# Mutating a minibinder against a PTS EIIA domain

The target is a PTS EIIA type-1 domain-containing protein from Bacillota: MNFLDKLIHKDNHSILAVTHGKVLHIEKIPDHAFSNRLIGDGLAIEINSPHIYAPCTGTINSIASTRHAFTILLENGVEILVHIGLNTSKPNEHDFNYHVNVGDHITPDTHILTLSQQFLHSHQFKVITPIIILNSHEHPIKIMTTSSYTKKGKTLFTYK

The starting design is an 86-residue minibinder: YGYFYLFLGEFEEEEPTPEQLLKALEMKLKIIKKQFKDDPSYKKVKKLTKELRKRYKKGEKLGDEDFQDPYRILYKLMLFFKDKDN

Here is the predicted structure of the unmutated complex.
């Protein structure tokens, strides 16, 4: 991809699906902190696959102490949260096997983590995973996917 | 057990009231205080929460937009919180 294509089409501030799954718009996330946009704006994917890839190009900014969530800082200052599952108050540290470290540069082809089969089984292979712009007041969402399903690397939404 | 680093599930059954949102902020700040009391983001959330509590006591109607900044900042702090006061 040449530089001009990147400016026109690929650097259009796109956030991509981390794996395949059913799309849940933010108001449908069954957790009021997400659905009321207390944390930021975005959507969720209900996933059933163990492999989580990066939703954008950036740097791993944090990984939760319980490992169920990570954030990415993009060069333009956007902060993206990927929160794997809801109500994960008692995580097993072995359920979230990371292949990256804080500070690593990542792209959409980067395999961030692998979920254990035990974790997927305990969630009946339907893991609701919010993908949120934490600073969405500075970077509001422009276009949201209208698809009910998505695949790894497909555009979920764009932002300003 | 008072683990709130996974915190968001505590509201899943009902729409939280402003009082519940305030109490949750105050409780989370107390839980993480030992680790974060000198962190600038902790101090900011504490100040914002105190201001919200004062407005609430004066009878102001608080909405979700009033809670966005303190919750967002607190959530980012809680990603680094280590359980058992560690």
């Amino acid at each position: 991809m040449n530089f001009l294509d990147k400016l026109i089409h690929k650097d259009n501030h796109s956030i991509l699906a981390v794996t395949h799954g059913k799309v849940l718009h933010i108001e449908k996330i069954p957790d009021h902190a997400f659905s009321n946009r207390l944390i930021g704006d975005g959507l969720a994917i209900e996933i059933n696959s163990p492999h989580i890839y990066a939703p954008c190009t950036g740097t791993i900014n944090s990984i939760a102490s319980t490992r169920h969530a990570f954030t990415i800082l993009l060069e333009n200052g956007v902060e993206i949260l990927v929160h794997i599952g809801l109500n994960t108050s008692k995580p097993n540290e072995h359920d979230f096997n990371y292949h990256v470290n804080v500070g690593d540069h990542i792209t959409p082809d980067t395999h961030i983590l692998t979920l254990s089969q035990q974790f997927l089984h305990s969630h009946q292979f339907k893991v609701i995973t919010p993908i949120i712009i934490l600073n969405s007041h500075e970077h509001p969402i422009k276009i949201m996917t209208t698809s009910s399903y998505t695949k790894k690397g497909k555009t979920l939404f764009t932002y300003k | 057990y008072g683990y709130f680093y996974l915190f968001l599930g505590e509201f899943e059954e009902e729409e939280p009231t402003p009082e519940q949102l305030l109490k949750a902020l105050e409780m989370k700040l107390k839980i993480i205080k030992k680790q974060f009391k000198d962190d600038p983001s902790y101090k900011k959330v504490k100040k914002l929460t105190k201001e919200l509590r004062k407005r609430y006591k004066k009878g102001e109607k608080l909405g979700d937009e009033d809670f966005q900044d303190p919750y967002r900042i607190l959530y980012k702090l809680m990603l680094f919180f280590k359980d058992k006061d560690n």

The binder's N-terminal loop runs along target residues Asp31 to Asn36 and reaches Asn87 to Lys90. Its third helix crosses the target's Leu38, Ile39, Leu81 and His83 and ends beside Ser65. All structures and outcomes described here are computed predictions, untested by experiment. Each trial is compared with the parent, the best design so far, and its mutations are carried forward only if it scores above that parent.

## The N-terminal loop and the edge near target Asn36

Trial 1 puts glutamate in place of the binder's Leu6 and arginine in place of Glu12, and scores about level with the parent. Position 6 trades packing against target Thr88 for a hydrogen bond to Ser89, while position 12 gives up a hydrogen bond to target Asn87 and rests against Pro30. The exchanges may offset each other, or each may matter little.

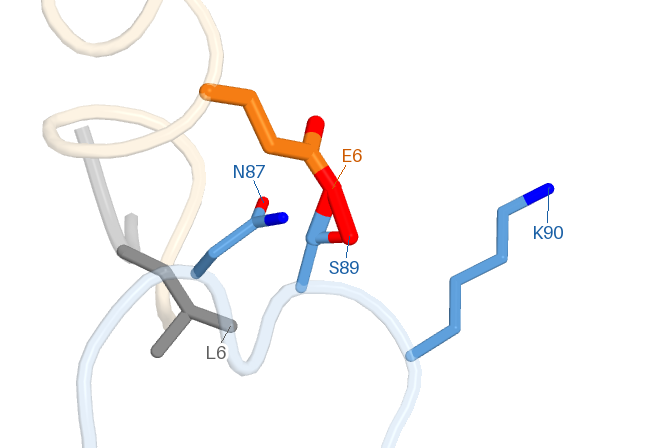
Glutamate (orange) in place of Leu6 (gray) near target Asn87, Ser89 and Lys90 (blue), with the old binder overlaid on the new pose. Here and below, any dashes link polar atoms that lie close in one sampled model; a bond that most other predictions lack is treated as absent in the text.

In trial 2, threonine in place of Glu15 leaves predicted binding essentially unchanged. The shorter side chain loses the hydrogen bond to target Asn36 and only grazes His32, and binder Glu12 loses its bond to target Asn87. Neither bond appears essential.

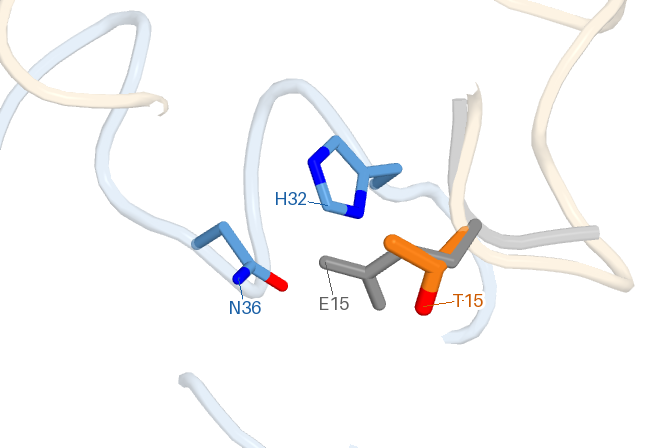
Threonine in place of Glu15, with target His32 and Asn36.

Trial 3 combines arginine in place of Glu15 with asparagine in place of Asp64, and is expected neither to help nor to hurt. Both positions lose their hydrogen bonds to target Asn36, although Asn64 stays against target Leu38. The pose shifts, and the binder's loop sheds contacts with target Phe34, Asn87 and Lys90. Why these losses cost so little is unclear.

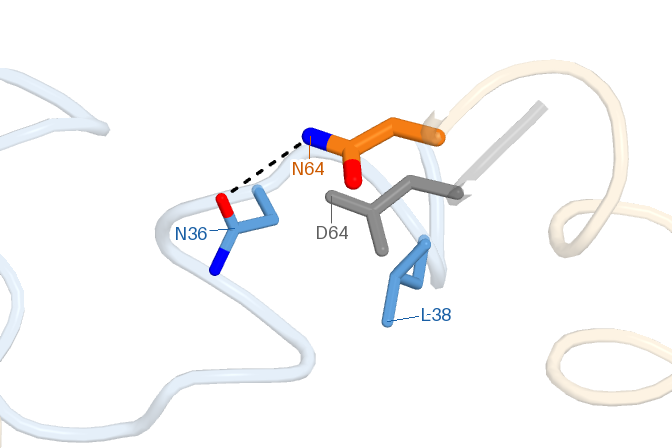
Asparagine in place of Asp64, with target Asn36 and Leu38.

Threonine in place of Phe11, in trial 4, is predicted to improve binding and enters the parent. The phenylalanine only brushes target His32, whereas threonine lies against Pro30 and hydrogen-bonds to its backbone. A small polar side chain plausibly suits this exposed backbone better than a large ring. The pose also moves: binder Tyr5 gains contact with target Asp31, Leu86 and Asn87, while binder Leu8, Glu12 and Asp64 lose contacts with target Phe34, Asn87 and Asn36, respectively.

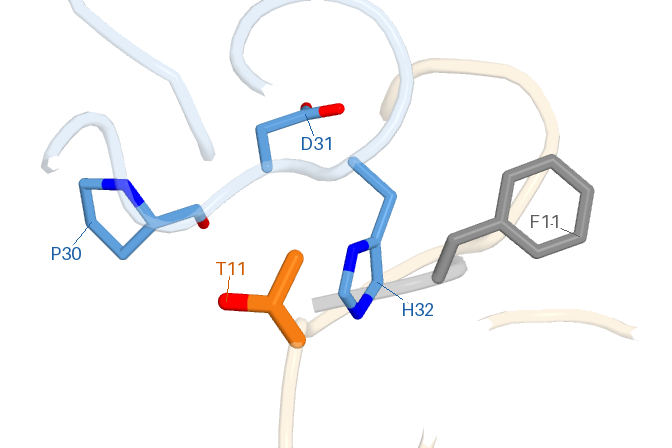
Threonine in place of Phe11 near target Pro30, Asp31 and His32, with the old binder overlaid on the new pose.

Trial 5 tests asparagine in place of Asp64 alone, and the variant scores above the parent and replaces it. In this background the aspartate touches only target Leu38, while the neutral amide packs against Asn36 too. Removing a charge beside a hydrophobic residue may be the benefit. Trial 3 shows no such gain, but it has a different parent and an accompanying mutation.

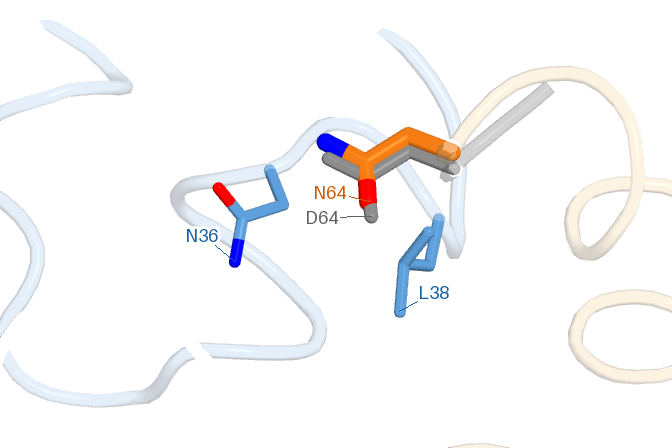
Asparagine in place of Asp64, beside target Asn36 and Leu38.

## The loop's first residues and the contact with target Leu38

Trial 6 introduces histidine in place of Tyr5 and phenylalanine in place of Tyr71, and is comparable to the parent by the score. Position 5 lets go of target Asp31 and Asn87, while Phe71 still covers target Leu38. The aromatic ring at position 71 seems able to make this contact without its hydroxyl.

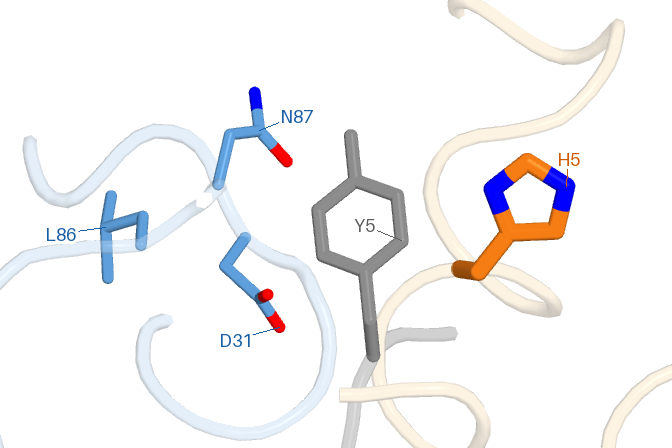
Histidine in place of Tyr5, with target Asp31, Leu86 and Asn87.

With lysine in place of Leu6, the design in trial 7 is predicted to bind about as well as the parent. The leucine's contact with target Ala33 disappears, lysine finds no lasting partner, and binder Tyr5 leaves target Asp31. These loop contacts apparently contribute little.

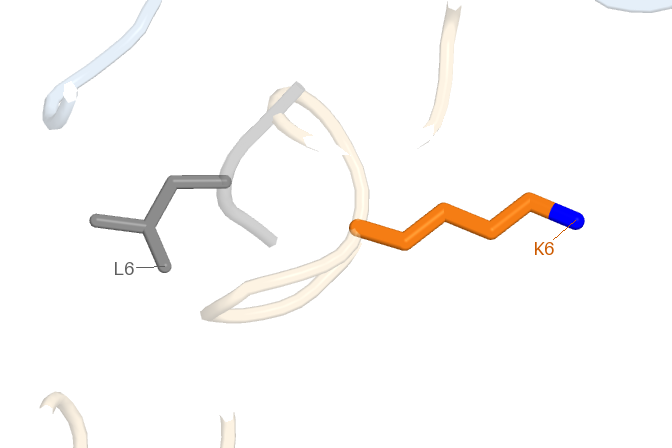
Lysine in place of Leu6, with the old binder overlaid on the new pose and no target residue near enough to draw.

Glutamine in place of Tyr1, in trial 8, makes no appreciable difference to the score. The tyrosine has no stable contact in this parent, and glutamine merely skims target Lys90. Binder Tyr5 also parts from target Asn87, at no evident cost.

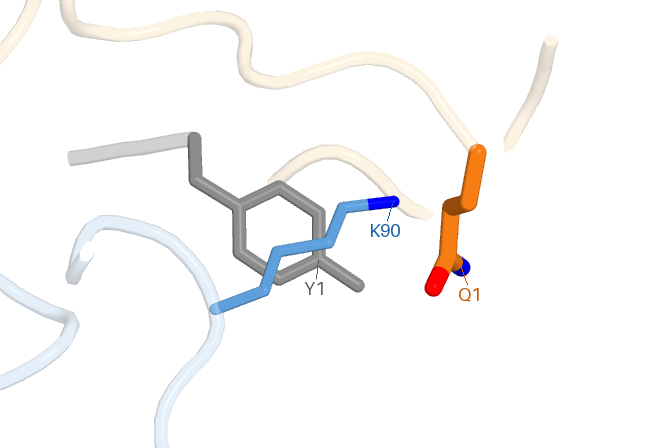
Glutamine in place of Tyr1 near target Lys90, with the old binder overlaid on the new pose.

## The face of helix 3

Trial 9 puts leucine in place of Arg72 and tryptophan in place of Tyr75, and is predicted to bind far worse. The arginine lies against target Ile39 and hydrogen-bonds to Ser136 and the backbones of Ile39 and Leu134. Leucine's side chain cannot form such bonds and simply touches target Leu134. The bulkier tryptophan keeps tyrosine's contacts with target Ile39 and His83 but loses Leu81.

The pose shifts as well. Binder Phe80 loses its backbone hydrogen bond to target Ser65, and new contacts with target His32 and His137 evidently do not compensate. The damage cannot be assigned to either mutation alone.

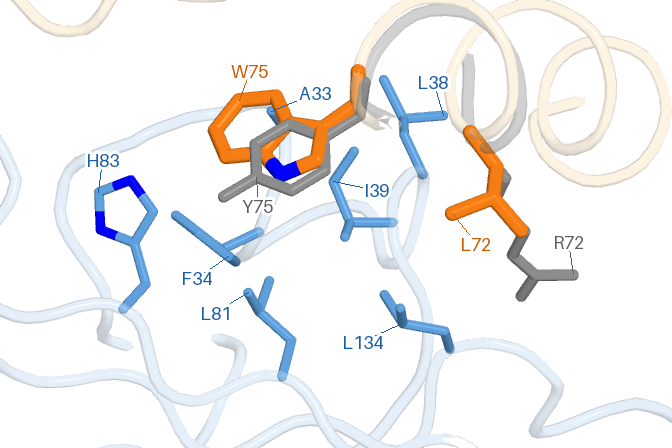
Leucine in place of Arg72 and tryptophan in place of Tyr75, among target residues including Ile39, Leu81, His83 and Leu134.

In trial 10, aspartate in place of Gln68 scores far below the parent. Glutamine hydrogen-bonds to the backbone of target Arg37, whereas the variant cannot be placed reliably on the target at all. A likely reason is that aspartate is shorter and has no side-chain donor to offer a backbone carbonyl.

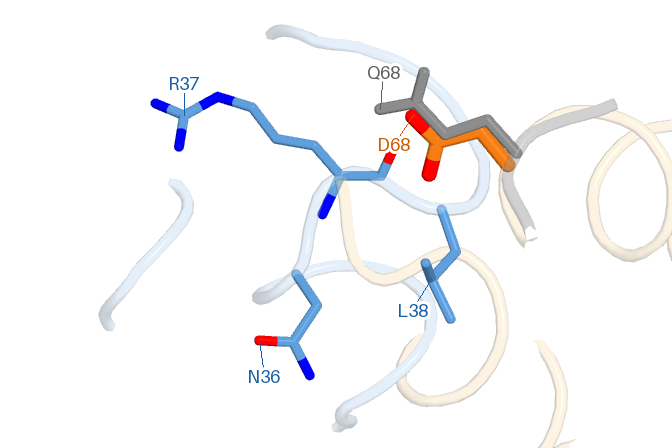
Aspartate in place of Gln68 near target Asn36, Arg37 and Leu38, with the variant overlaid on the parent's pose.

Proline in place of Arg72, in trial 11, is predicted to impair binding. Proline still touches target Ile39, and binder Lys76 gains contact with target Leu134, but the arginine's hydrogen bonds are gone. Their loss is shared with trial 9 and may contribute to both results, although proline may also distort the helix.

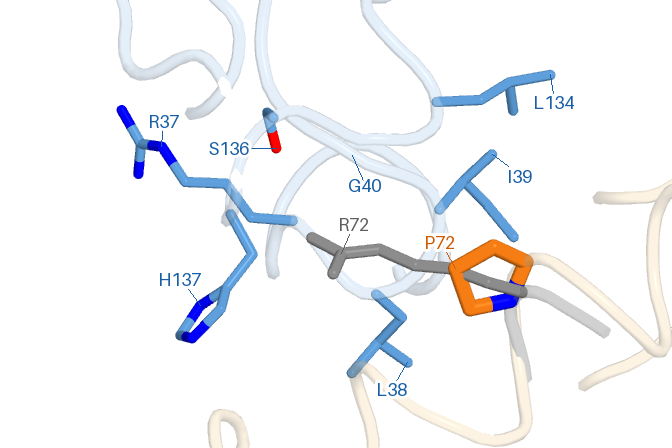
Proline in place of Arg72, with target residues including Ile39, Leu134 and Ser136.

## The loop beside target Pro30 to Ala33

Trial 12 pairs serine in place of Tyr1 with glutamine in place of Glu12; it is superior by the score, and both mutations are kept. Position 1 has no persistent contact before or after, while position 12, previously unengaged, forms a backbone hydrogen bond to target His32. Because that bond uses the main chain, the gain may reflect how the loop settles. Neither mutation is isolated.

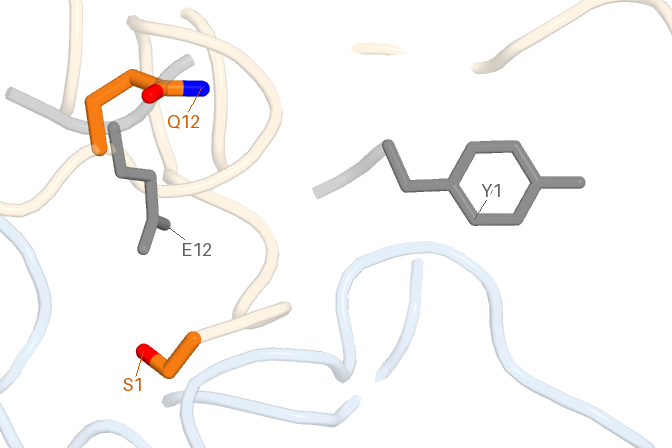
Serine in place of Tyr1 and glutamine in place of Glu12, with the old binder overlaid on the new pose and no target residue near enough to draw.

Methionine in place of Tyr3, in trial 13, is expected to hurt. The tyrosine rests on target Pro30, and methionine holds no consistent contact. Aromatic rings often stack well against proline, a fit that a flexible chain may fail to reproduce.

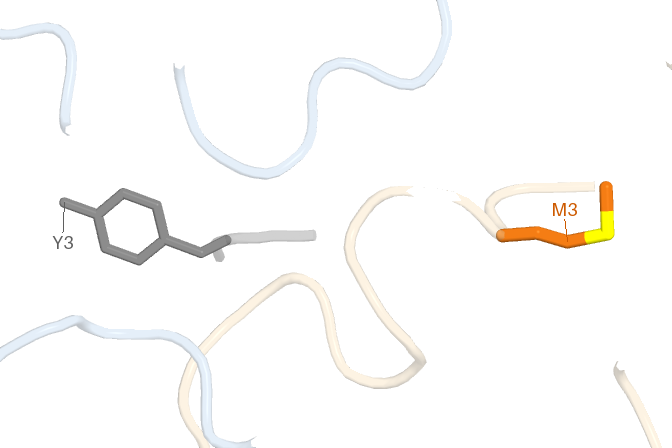
Methionine in place of Tyr3, with the old binder overlaid on the new pose and no target residue near enough to draw.

Trial 14, with tryptophan in place of Phe7, scores much like the parent. Either ring sits against target Ala33, whose methyl group probably offers little extra surface for the larger one to cover.

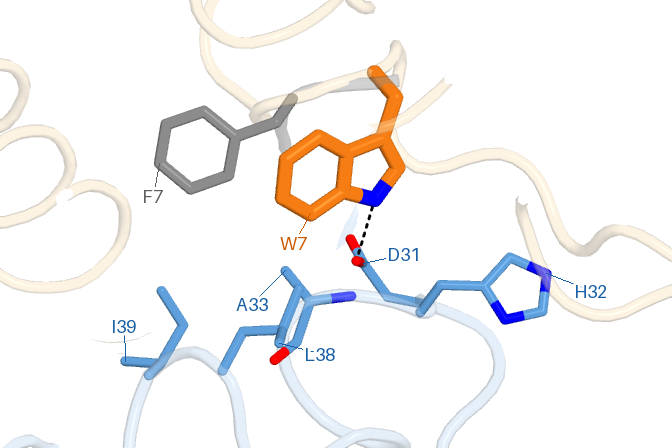
Tryptophan in place of Phe7, with target residues including His32, Ala33 and Leu38.

## Helix 3 and the loop at target His32

In trial 15, aspartate in place of Tyr75 is predicted to impair binding severely. The tyrosine spans target Ile39, Leu81 and His83, and with aspartate no dependable bound arrangement emerges. A short carboxylate would presumably leave this largely nonpolar patch poorly covered and be costly to bury there.

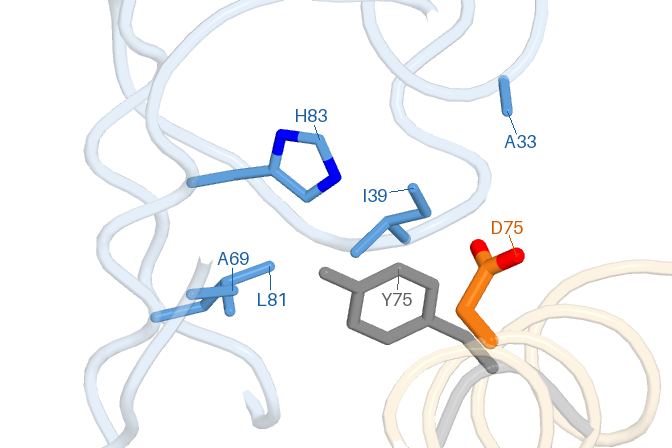
Aspartate in place of Tyr75, with target residues including Ile39, Leu81 and His83.

Leucine in place of Asn64, in trial 16, leaves the score about where it is. Both side chains lie against target Asn36 and Leu38, consistent with a position that accepts uncharged residues of this size. Binder Glu15 and Gln68 lose their hydrogen bonds to target Asn36 and Arg37, so the loss of the Arg37 bond alone is unlikely to explain trial 10, and aspartate's charge may matter too.

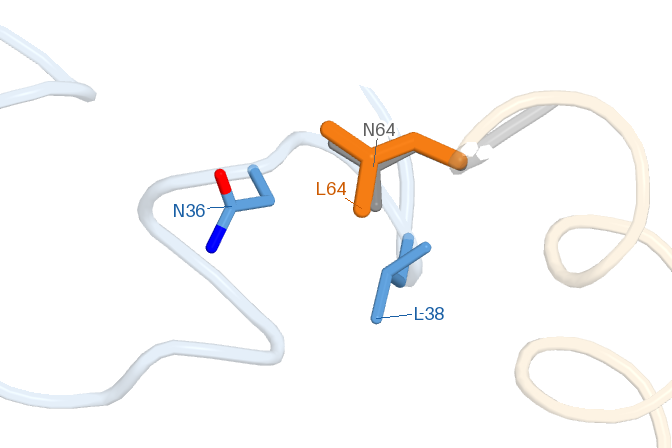
Leucine in place of Asn64, with target Asn36 and Leu38.

Trial 17 introduces aspartate in place of Tyr5 and arginine in place of Gln68; the variant is predicted to bind better and becomes the parent. Arginine retains the hydrogen bond to the backbone of target Arg37 and adds packing against Leu38 and His137. Where Tyr5 only grazes target Asp31, the aspartate rests against target His32 and hydrogen-bonds to its backbone, although it brings a like charge close to Asp31. Either mutation, or both, could account for the gain.

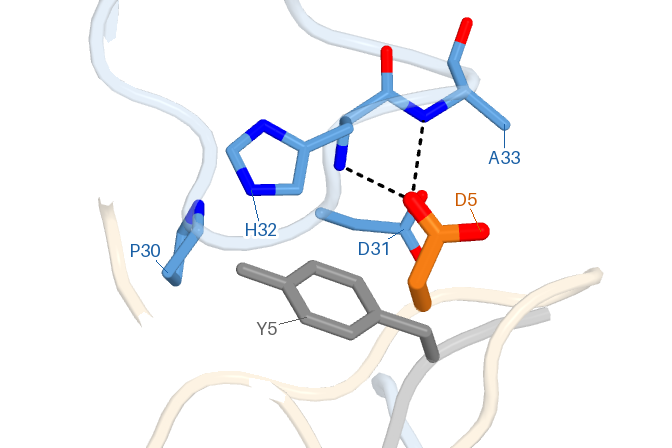
Aspartate in place of Tyr5, with target Pro30, Asp31, His32 and Ala33.

## The interface as a whole

The best design is that of trial 17, which scores far above the start and has a confidently predicted interface. It carries Ser1, Asp5, Thr11, Gln12, Asn64 and Arg68: SGYFDLFLGETQEEEPTPEQLLKALEMKLKIIKKQFKDDPSYKKVKKLTKELRKRYKKGEKLGNEDFRDPYRILYKLMLFFKDKDN

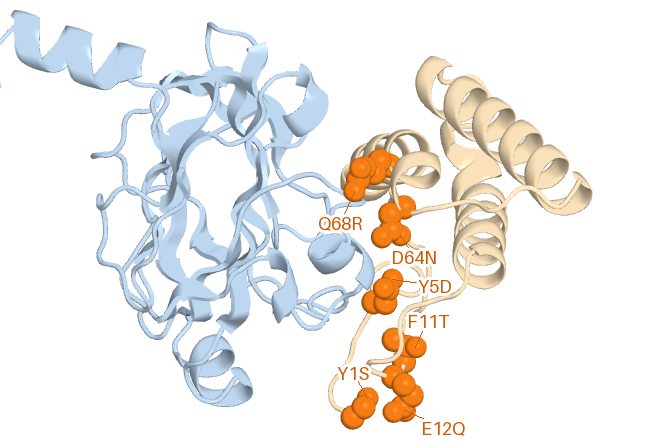
The final complex, with the target pale blue, the binder pale orange and the side chains that differ from the start as orange spheres.

The predictions favor a binder anchored by helix 3. Position 75 is best served by tyrosine, which covers target Ile39, Leu81 and His83 and in the final design also hydrogen-bonds to His83. Position 68 suits a long hydrogen-bond donor, glutamine or arginine, and position 64 an uncharged residue. Arginine is preferred at 72, although in the final model it only packs against target Leu134. The salt bridge from binder Lys76 to target Glu79, and the backbone bonds from binder Leu79 and Phe80 to target Ser65, appear in both the starting and final designs, but these positions are untested.

In the binder's loop, the predictions favor tyrosine at 3, threonine at 11 and a path close to target Pro30 and His32, while positions 1, 6, 7 and 15 tolerate the substitutions tried. They argue against aspartate at 68 or 75, proline at 72, leucine at 72 combined with tryptophan at 75, and methionine at 3.